Substitutions in a nanobody designed against Photorhabdus luminescens acyl carrier protein

Target, acyl carrier protein: MNQLEIVARESLVASLTISITAQAISLQENMSDAYGLTSLNKVLFITSLCNKMKIDLSRFTEDDLENMRTLGNVIDILSAHAAT

Starting nanobody (VHH): QVKLQESGGGLVQPGGSLRLSCASSVPLRSILLMGWYRQAPGKQRELVAGILRGGETAYADSVKGRFTISRDDAKNTVFLQMNSLTTEDTAVYYCNAILVEGDRFGLYWGQGTQVTVSS

Structure prediction before any mutation:
Amino acid sequence: MNQLEIVARESLVASLTISITAQAISLQENMSDAYGLTSLNKVLFITSLCNKMKIDLSRFTEDDLENMRTLGNVIDILSAHAAT
Amino acid sequence: QVKLQESGGGLVQPGGSLRLSCASSVPLRSILLMGWYRQAPGKQRELVAGILRGGETAYADSVKGRFTISRDDAKNTVFLQMNSLTTEDTAVYYCNAILVEGDRFGLYWGQGTQVTVSS
Repeated sequence: MNQLEIVARESLVASLTISITAQAISLQENMSDAYGLTSLNKVLFITSLCNKMKIDLSRFTEDDLENMRTLGNVIDILSAHAAT
Repeated sequence: QVKLQESGGGLVQPGGSLRLSCASSVPLRSILLMGWYRQAPGKQRELVAGILRGGETAYADSVKGRFTISRDDAKNTVFLQMNSLTTEDTAVYYCNAILVEGDRFGLYWGQGTQVTVSS
């Protein structure tokens, strides 16, 4: 498990109102449907994750945030921007 | 450019209270989201609280019921009222702001203010 995935899992758990371990998070589940992630907490989660990983949030659009429906989506999108 | 200035940190005994302020160089109505983060020595920066332009708030579980985020649009200032402090709350506290600039987000951080909870 790479550092981005580890930090992403921990950051998501910290942004949820339910009790769940980082290891129990599915990369494929819709975060709102499965874990109750609100729009506010999603923005806060992404901001915190980008800060921890030193990824420039200004490179993202509102469409990018819309496409971050699963934790796997988040990791894929952030990996693509970090590589460039 | 948006500038954020934190103030109100200091040394306080366990059980005590502090109120942090974050003054913005732009009107708060221009800012989508204001947040407070903190970083303890040897730890990663973590979310403490956030407030949307429309007034919706969110808190980390570790501070719920003890911390309150609020805003004063006339003063261009966001506040974090911190009550019932413990040594676990010792950290540098950072204000951040997210704006929509065109079709992209702009992200801004303050310089931080130290909070130390010690007997």

The site was a largely helical surface, with target residues L40, V43, L44 and T47 in one part and L57, E62 and L65 in another. In the starting design, binder residues L52, E56 and A58 of CDR2 gathered around target L40, while L33 of CDR1 rested on target V43 and L44. In CDR3, I98, F105 and L107 together covered target T47, L57, E62 and L65. The binder's framework also touched target L44, S48, N51 and K52. Residues are numbered sequentially along each chain, not by an antibody scheme.

All structures were computed, and each outcome was inferred from the predicted interface rather than measured.

The first variant, L52D/D103R/F105L/L107E, was favored by the calculation over the starting design. In CDR3, D103 had only grazed the target, whereas R103 formed a salt bridge with target D63, a plausible benefit of reversing a charge beside acidic residues. L105 kept the phenylalanine's contacts with target L57 and L65 and exchanged E62 for F60, with which it also made a backbone hydrogen bond. Binder D52 largely withdrew from target L40, which binder L33 now reached, and E107 retained target L57 but lost T47. The contributions could not be separated, and all four substitutions were carried forward.

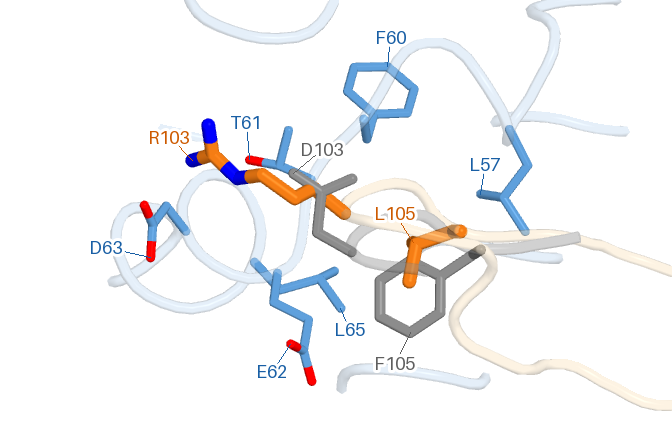
F105L and D103R near target L57, F60, D63 and L65, with old side chains in gray, new ones in orange and target residues in blue. In every panel, a dashed line is a polar contact in that particular model; the description keeps to bonds found in a majority of the models.

A58D/V100T/R104G came out about level with the best design so far and was not kept. D58 in CDR2 added a hydrogen bond to target N41, and T100 in CDR3 replaced packing against target E62 with a hydrogen bond. G104 gave up the arginine's hydrogen bonds to the backbone of target S58 and R59. Elsewhere, binder R53 gained a salt bridge with target E62, while binder I98 and E107 left target L57. The gains and losses may have offset one another.

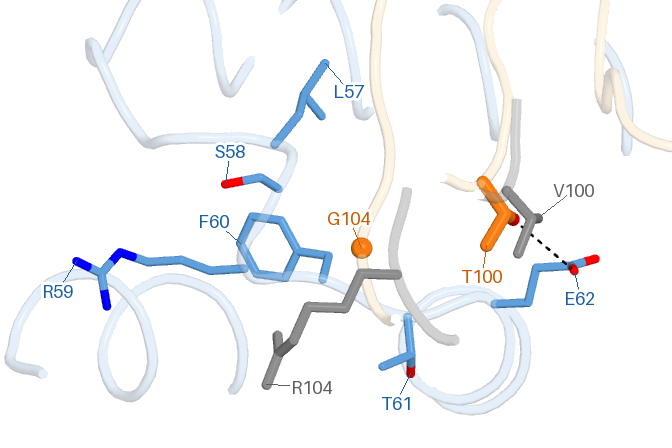
R104G and V100T beside target residues L57 through E62.

D52R/A58V/I98L/L105P was strongly disfavored, and no reliable complex was predicted. Binder L105 had rested on target L57, F60 and L65 and paired with the backbone of F60. Proline lacks both leucine's reach and a backbone NH, so it was a likely cause, although the changes near target L40 and at binder position 98 could also have contributed.

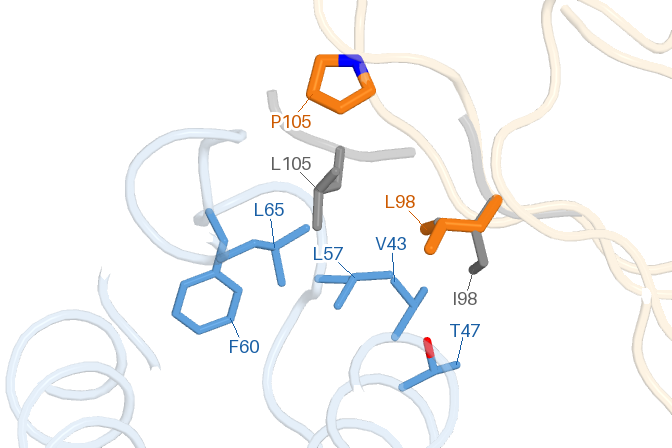
L105P and I98L laid onto the earlier design's pose, with target V43, T47, L57, F60 and L65.

With E56L/A58F, both in CDR2, the design was disfavored by the calculation. L56 packed against target L40, which the glutamate had only brushed. F58 left the alanine's place on L40 and extended to target S15, T17, N41 and L44. Additional nonpolar contact therefore did not ensure a better prediction, perhaps because the ring was too large for the space beside L40.

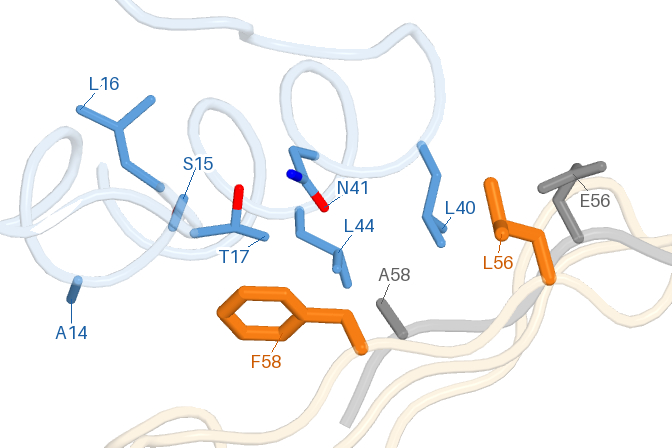
A58F and E56L with target S15, T17, L40, N41 and L44.

The combination A58I/I98P/V100T/R104T was heavily disfavored. The replaced residues had contacted target L40, L57, E62 and the backbone of S58 and R59, respectively, but the variant could not be placed with confidence. Since V100T had been tolerated earlier, suspicion fell on the other three, particularly the proline, which may have distorted the base of CDR3.

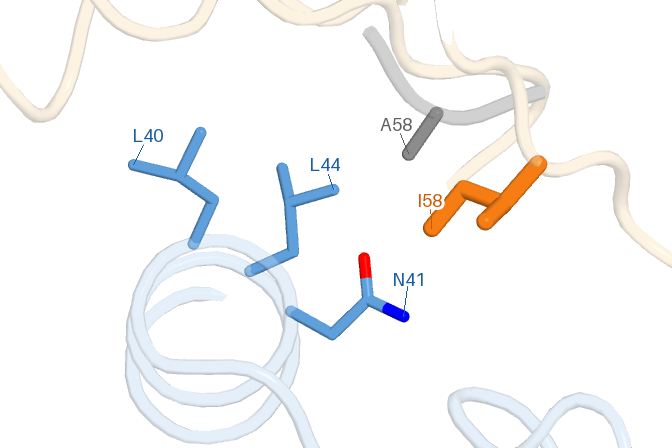
A58I beside target L40, N41 and L44.

R104S/L105I, at adjacent CDR3 positions, was disfavored. Serine did not reproduce the arginine's hydrogen bonds to the target backbone. I105 kept the backbone bond with target F60 and the contacts with L57 and L65, but packed against T61 in place of F60, and binder I98 lost target L57. The branching of isoleucine close to the backbone may have suited this patch less well, though its effect was not separable from that of the serine.

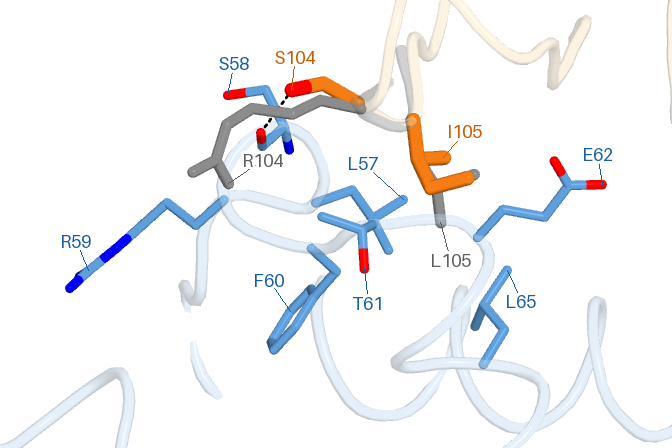
L105I and R104S with target L57, S58, F60, T61 and L65.

For A58V/V100Y/R104H/E107T, the calculation disfavored the variant. V58 touched target L44 as well as L40, while Y100 and T107 preserved their predecessors' contacts with target E62 and L57, and binder I98 regained target T47. The clearest loss was at binder position 104, where histidine leaned on target T61 without the arginine's backbone hydrogen bonds. An earlier variant had lost those bonds at no net cost, so the contacts did not fully explain the result.

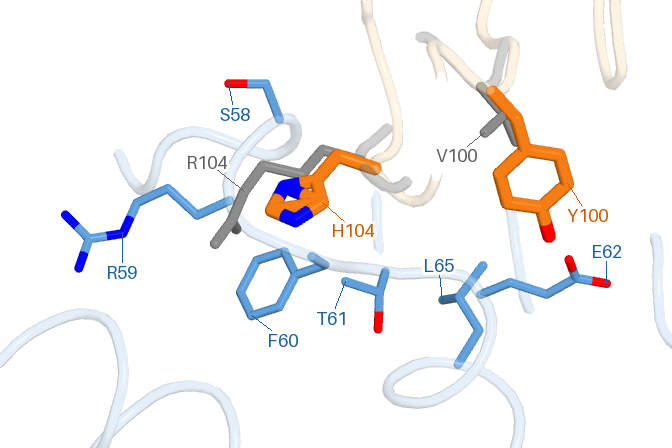
R104H and V100Y near target S58, R59, T61 and E62.

A58R/R103S/L105R/E107S was disfavored by a wide margin and gave no dependable pose. It removed the arginine that had paired with target D63 and introduced arginines at two nonpolar contacts, one facing target L40 and the other target L57, F60 and L65. The cost of burying long, charged side chains there was a plausible explanation.

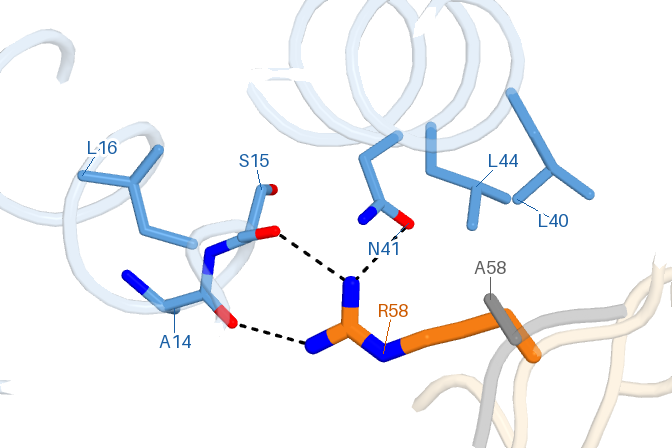
A58R with target S15, L40, N41 and L44.

D52L/E56Y/I98R was also strongly disfavored. Binder D52 and E56 had made only marginal contact with target L40, whereas I98 had packed against target L57. A charge at that nonpolar contact may have been the main problem, but the predicted arrangement was too uncertain to show what any of the new side chains did.

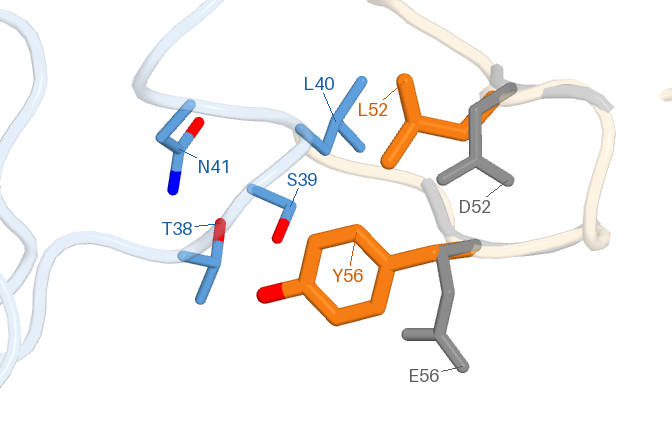
E56Y and D52L laid onto the earlier design's pose, with target T38, S39, L40 and N41.

When T57I/A58G/R104G was introduced, the calculation strongly disfavored it and found no convincing placement. Binder T57 had scarcely touched target L40. The glycines removed the methyl group that A58 set against L40 and the R104 side chain that bonded to the target backbone. Trimming contacts in CDR2 and CDR3 together, while making both more flexible, may have left too little to hold the complex in position.

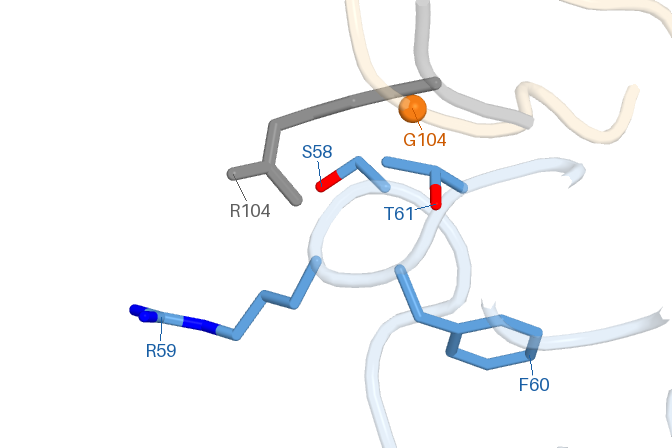
R104G beside target S58, R59, F60 and T61.

G50K/D52I/I98L/E107D proved sharply disfavored, with no trustworthy complex to inspect. Binder G50 and D52 had lain at the edge of target L40, and a lysine in place of the glycine could have crowded that nonpolar residue. I98L and E107D were chemically conservative, but both reshaped side chains that had rested on target L57, so neither could be excluded.

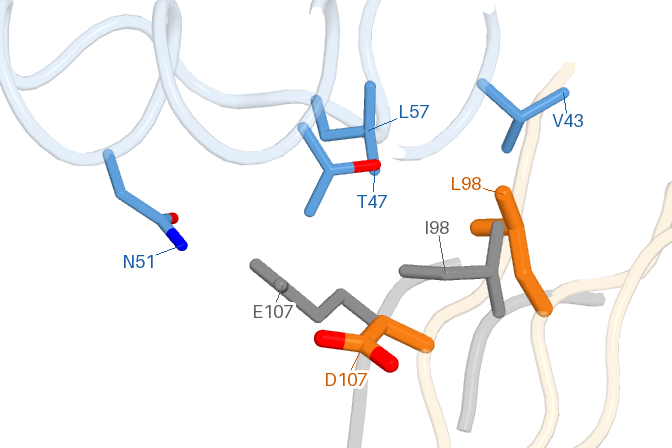
I98L and E107D with target V43, T47, N51 and L57.

The CDR3 pair R104P/E107L was strongly disfavored and left the binder's position unresolved. Leucine at 107 had contacted target T47 and L57 in the starting design, which made the proline the likelier cause. Besides removing the arginine's hydrogen bonds, it may have constrained the loop just where binder L105 paired with the backbone of target F60.

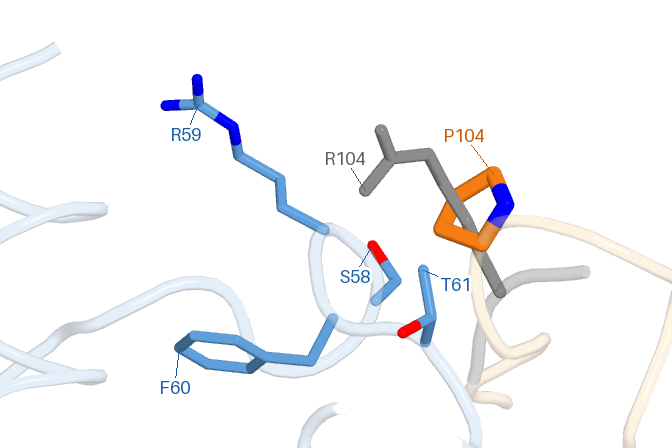
R104P near target S58, R59, F60 and T61.

D52L/T57I/R104G was favored by the calculation and became the best design so far. The restored L52 packed against target S39 and L40, a better chemical match than aspartate for an exposed leucine, while I57 and G104 made only light contact. Binder E56 gained hydrogen bonds to target T38 and the backbone of L40, and binder R53 formed a salt bridge with target E62. Contacts were lost between framework L47 and target L44, and between binder I98 and E107 and target L57. This variant differed from the strongly disfavored T57I/A58G/R104G only in having leucine at 52 and alanine at 58, which pointed to the importance of covering target L40.

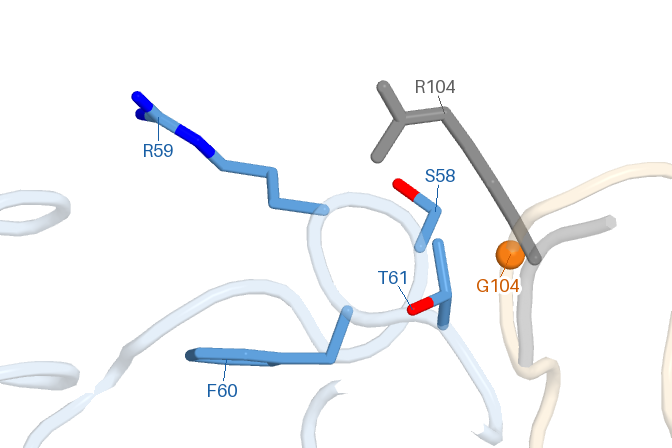
R104G with target residues S58 through T61.

On this new background, L33A/E56N was heavily disfavored, and no reliable pose remained. L33 in CDR1 had spanned target L40, V43 and L44, a surface that alanine would be too short to cover. Asparagine at 56, shorter than glutamate and uncharged, may have been unable to keep the hydrogen bonds to target T38 and the L40 backbone. Either loss could have accounted for the outcome.

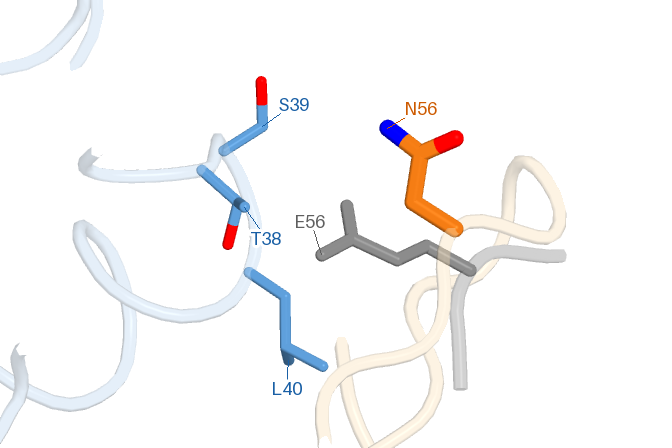
E56N beside target T38, S39 and L40.

A58G/G106Y made little difference to the calculation and was not retained. G58 nearly lost contact with target L40, while Y106 in CDR3 reached target S58 from a position that had made no consistent contact. The two effects may have cancelled, or the alanine may have mattered less with binder L52 again covering L40.

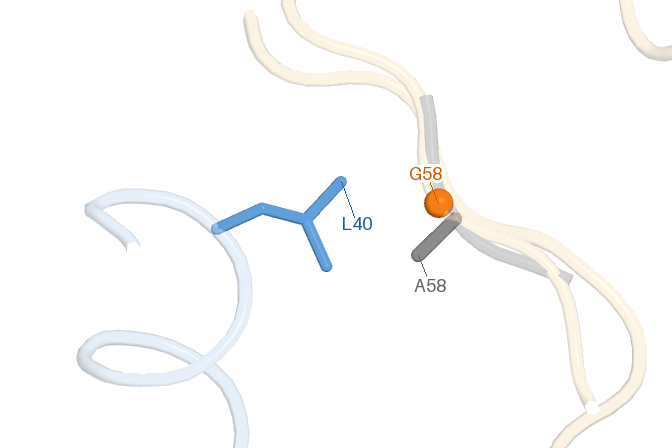
A58G next to target L40.

L99V/G102R was favored, and both substitutions were carried forward. Neither CDR3 position made a persistent contact with the target before or after the change, so the contacts did not explain the gain. An effect on loop shape, or a longer-range attraction between arginine and the acidic target surface, was possible but unproven.

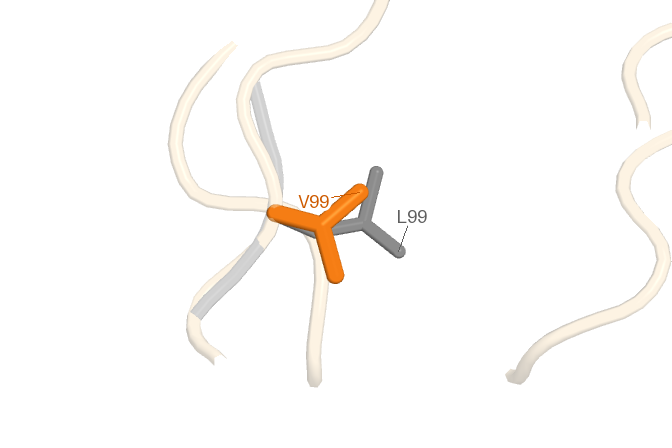
L99V, with no target residue close enough to be drawn.

M34A/A58G was neither favored nor disfavored to any clear degree, and the best design so far stayed in place. Position 34 in CDR1 had no steady contact with the target as either residue, and G58 again loosened the contact with target L40. The result was consistent with the methyl group of binder A58 being dispensable when L52 was present.

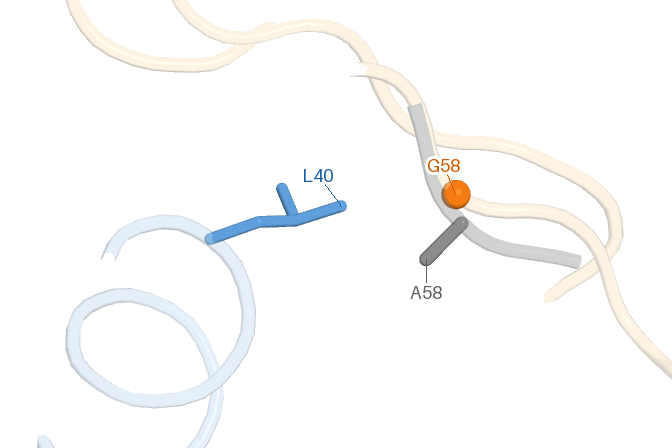
A58G and target L40.

The best design overall was the one produced by L99V/G102R. It differed from the start by T57I/L99V/G102R/D103R/R104G/F105L/L107E, position 52 having returned to leucine. The calculation strongly favored it over the starting design, and its interface was predicted with confidence.

Final nanobody: QVKLQESGGGLVQPGGSLRLSCASSVPLRSILLMGWYRQAPGKQRELVAGILRGGEIAYADSVKGRFTISRDDAKNTVFLQMNSLTTEDTAVYYCNAIVVERRGLGEYWGQGTQVTVSS

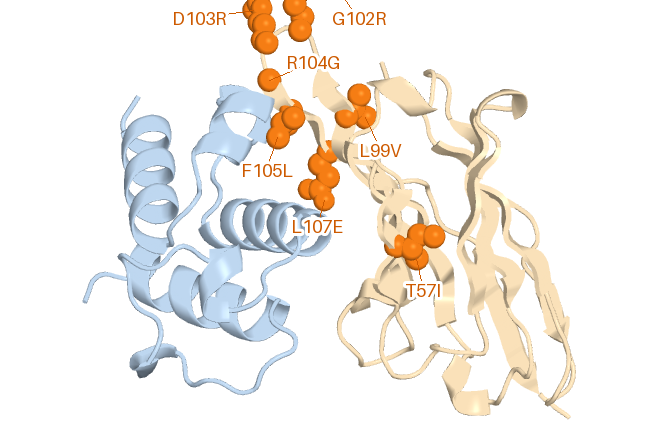
The whole final complex, with the target in pale blue, the binder in pale orange and the side chains that differ from the start as orange spheres.

Taken together, the predictions favored a binder that covered two nonpolar patches with aliphatic side chains of moderate size. At the first, binder L33 and L52, supported by L32 and a small residue at 58, covered target L40, V43 and L44. At the second, binder L105 lay against target L57, T61 and L65 and made backbone hydrogen bonds with S58 and F60, while binder I98 met target T47 between the patches. Polar contacts bordered this core: binder E56 with target T38 and the L40 backbone, R53 with target E62, and E107 with target N51. Arginines at binder positions 102 and 103 accompanied gains, although neither was a principal contact in the final model, and glycine sufficed at 104.

The predictions disfavored variants with proline at binder position 98, 104 or 105, positive charge at 50, 52, 58, 98 or 105, a bulky residue at 58, or shorter side chains at both 33 and 56. Every variant that replaced I98, E56, L105 or E107 was also disfavored. Because substitutions were always made in groups, these preferences are inferences from combinations, and they favor preserving the leucine contacts and the CDR3 backbone pairing while keeping charged residues at the rim.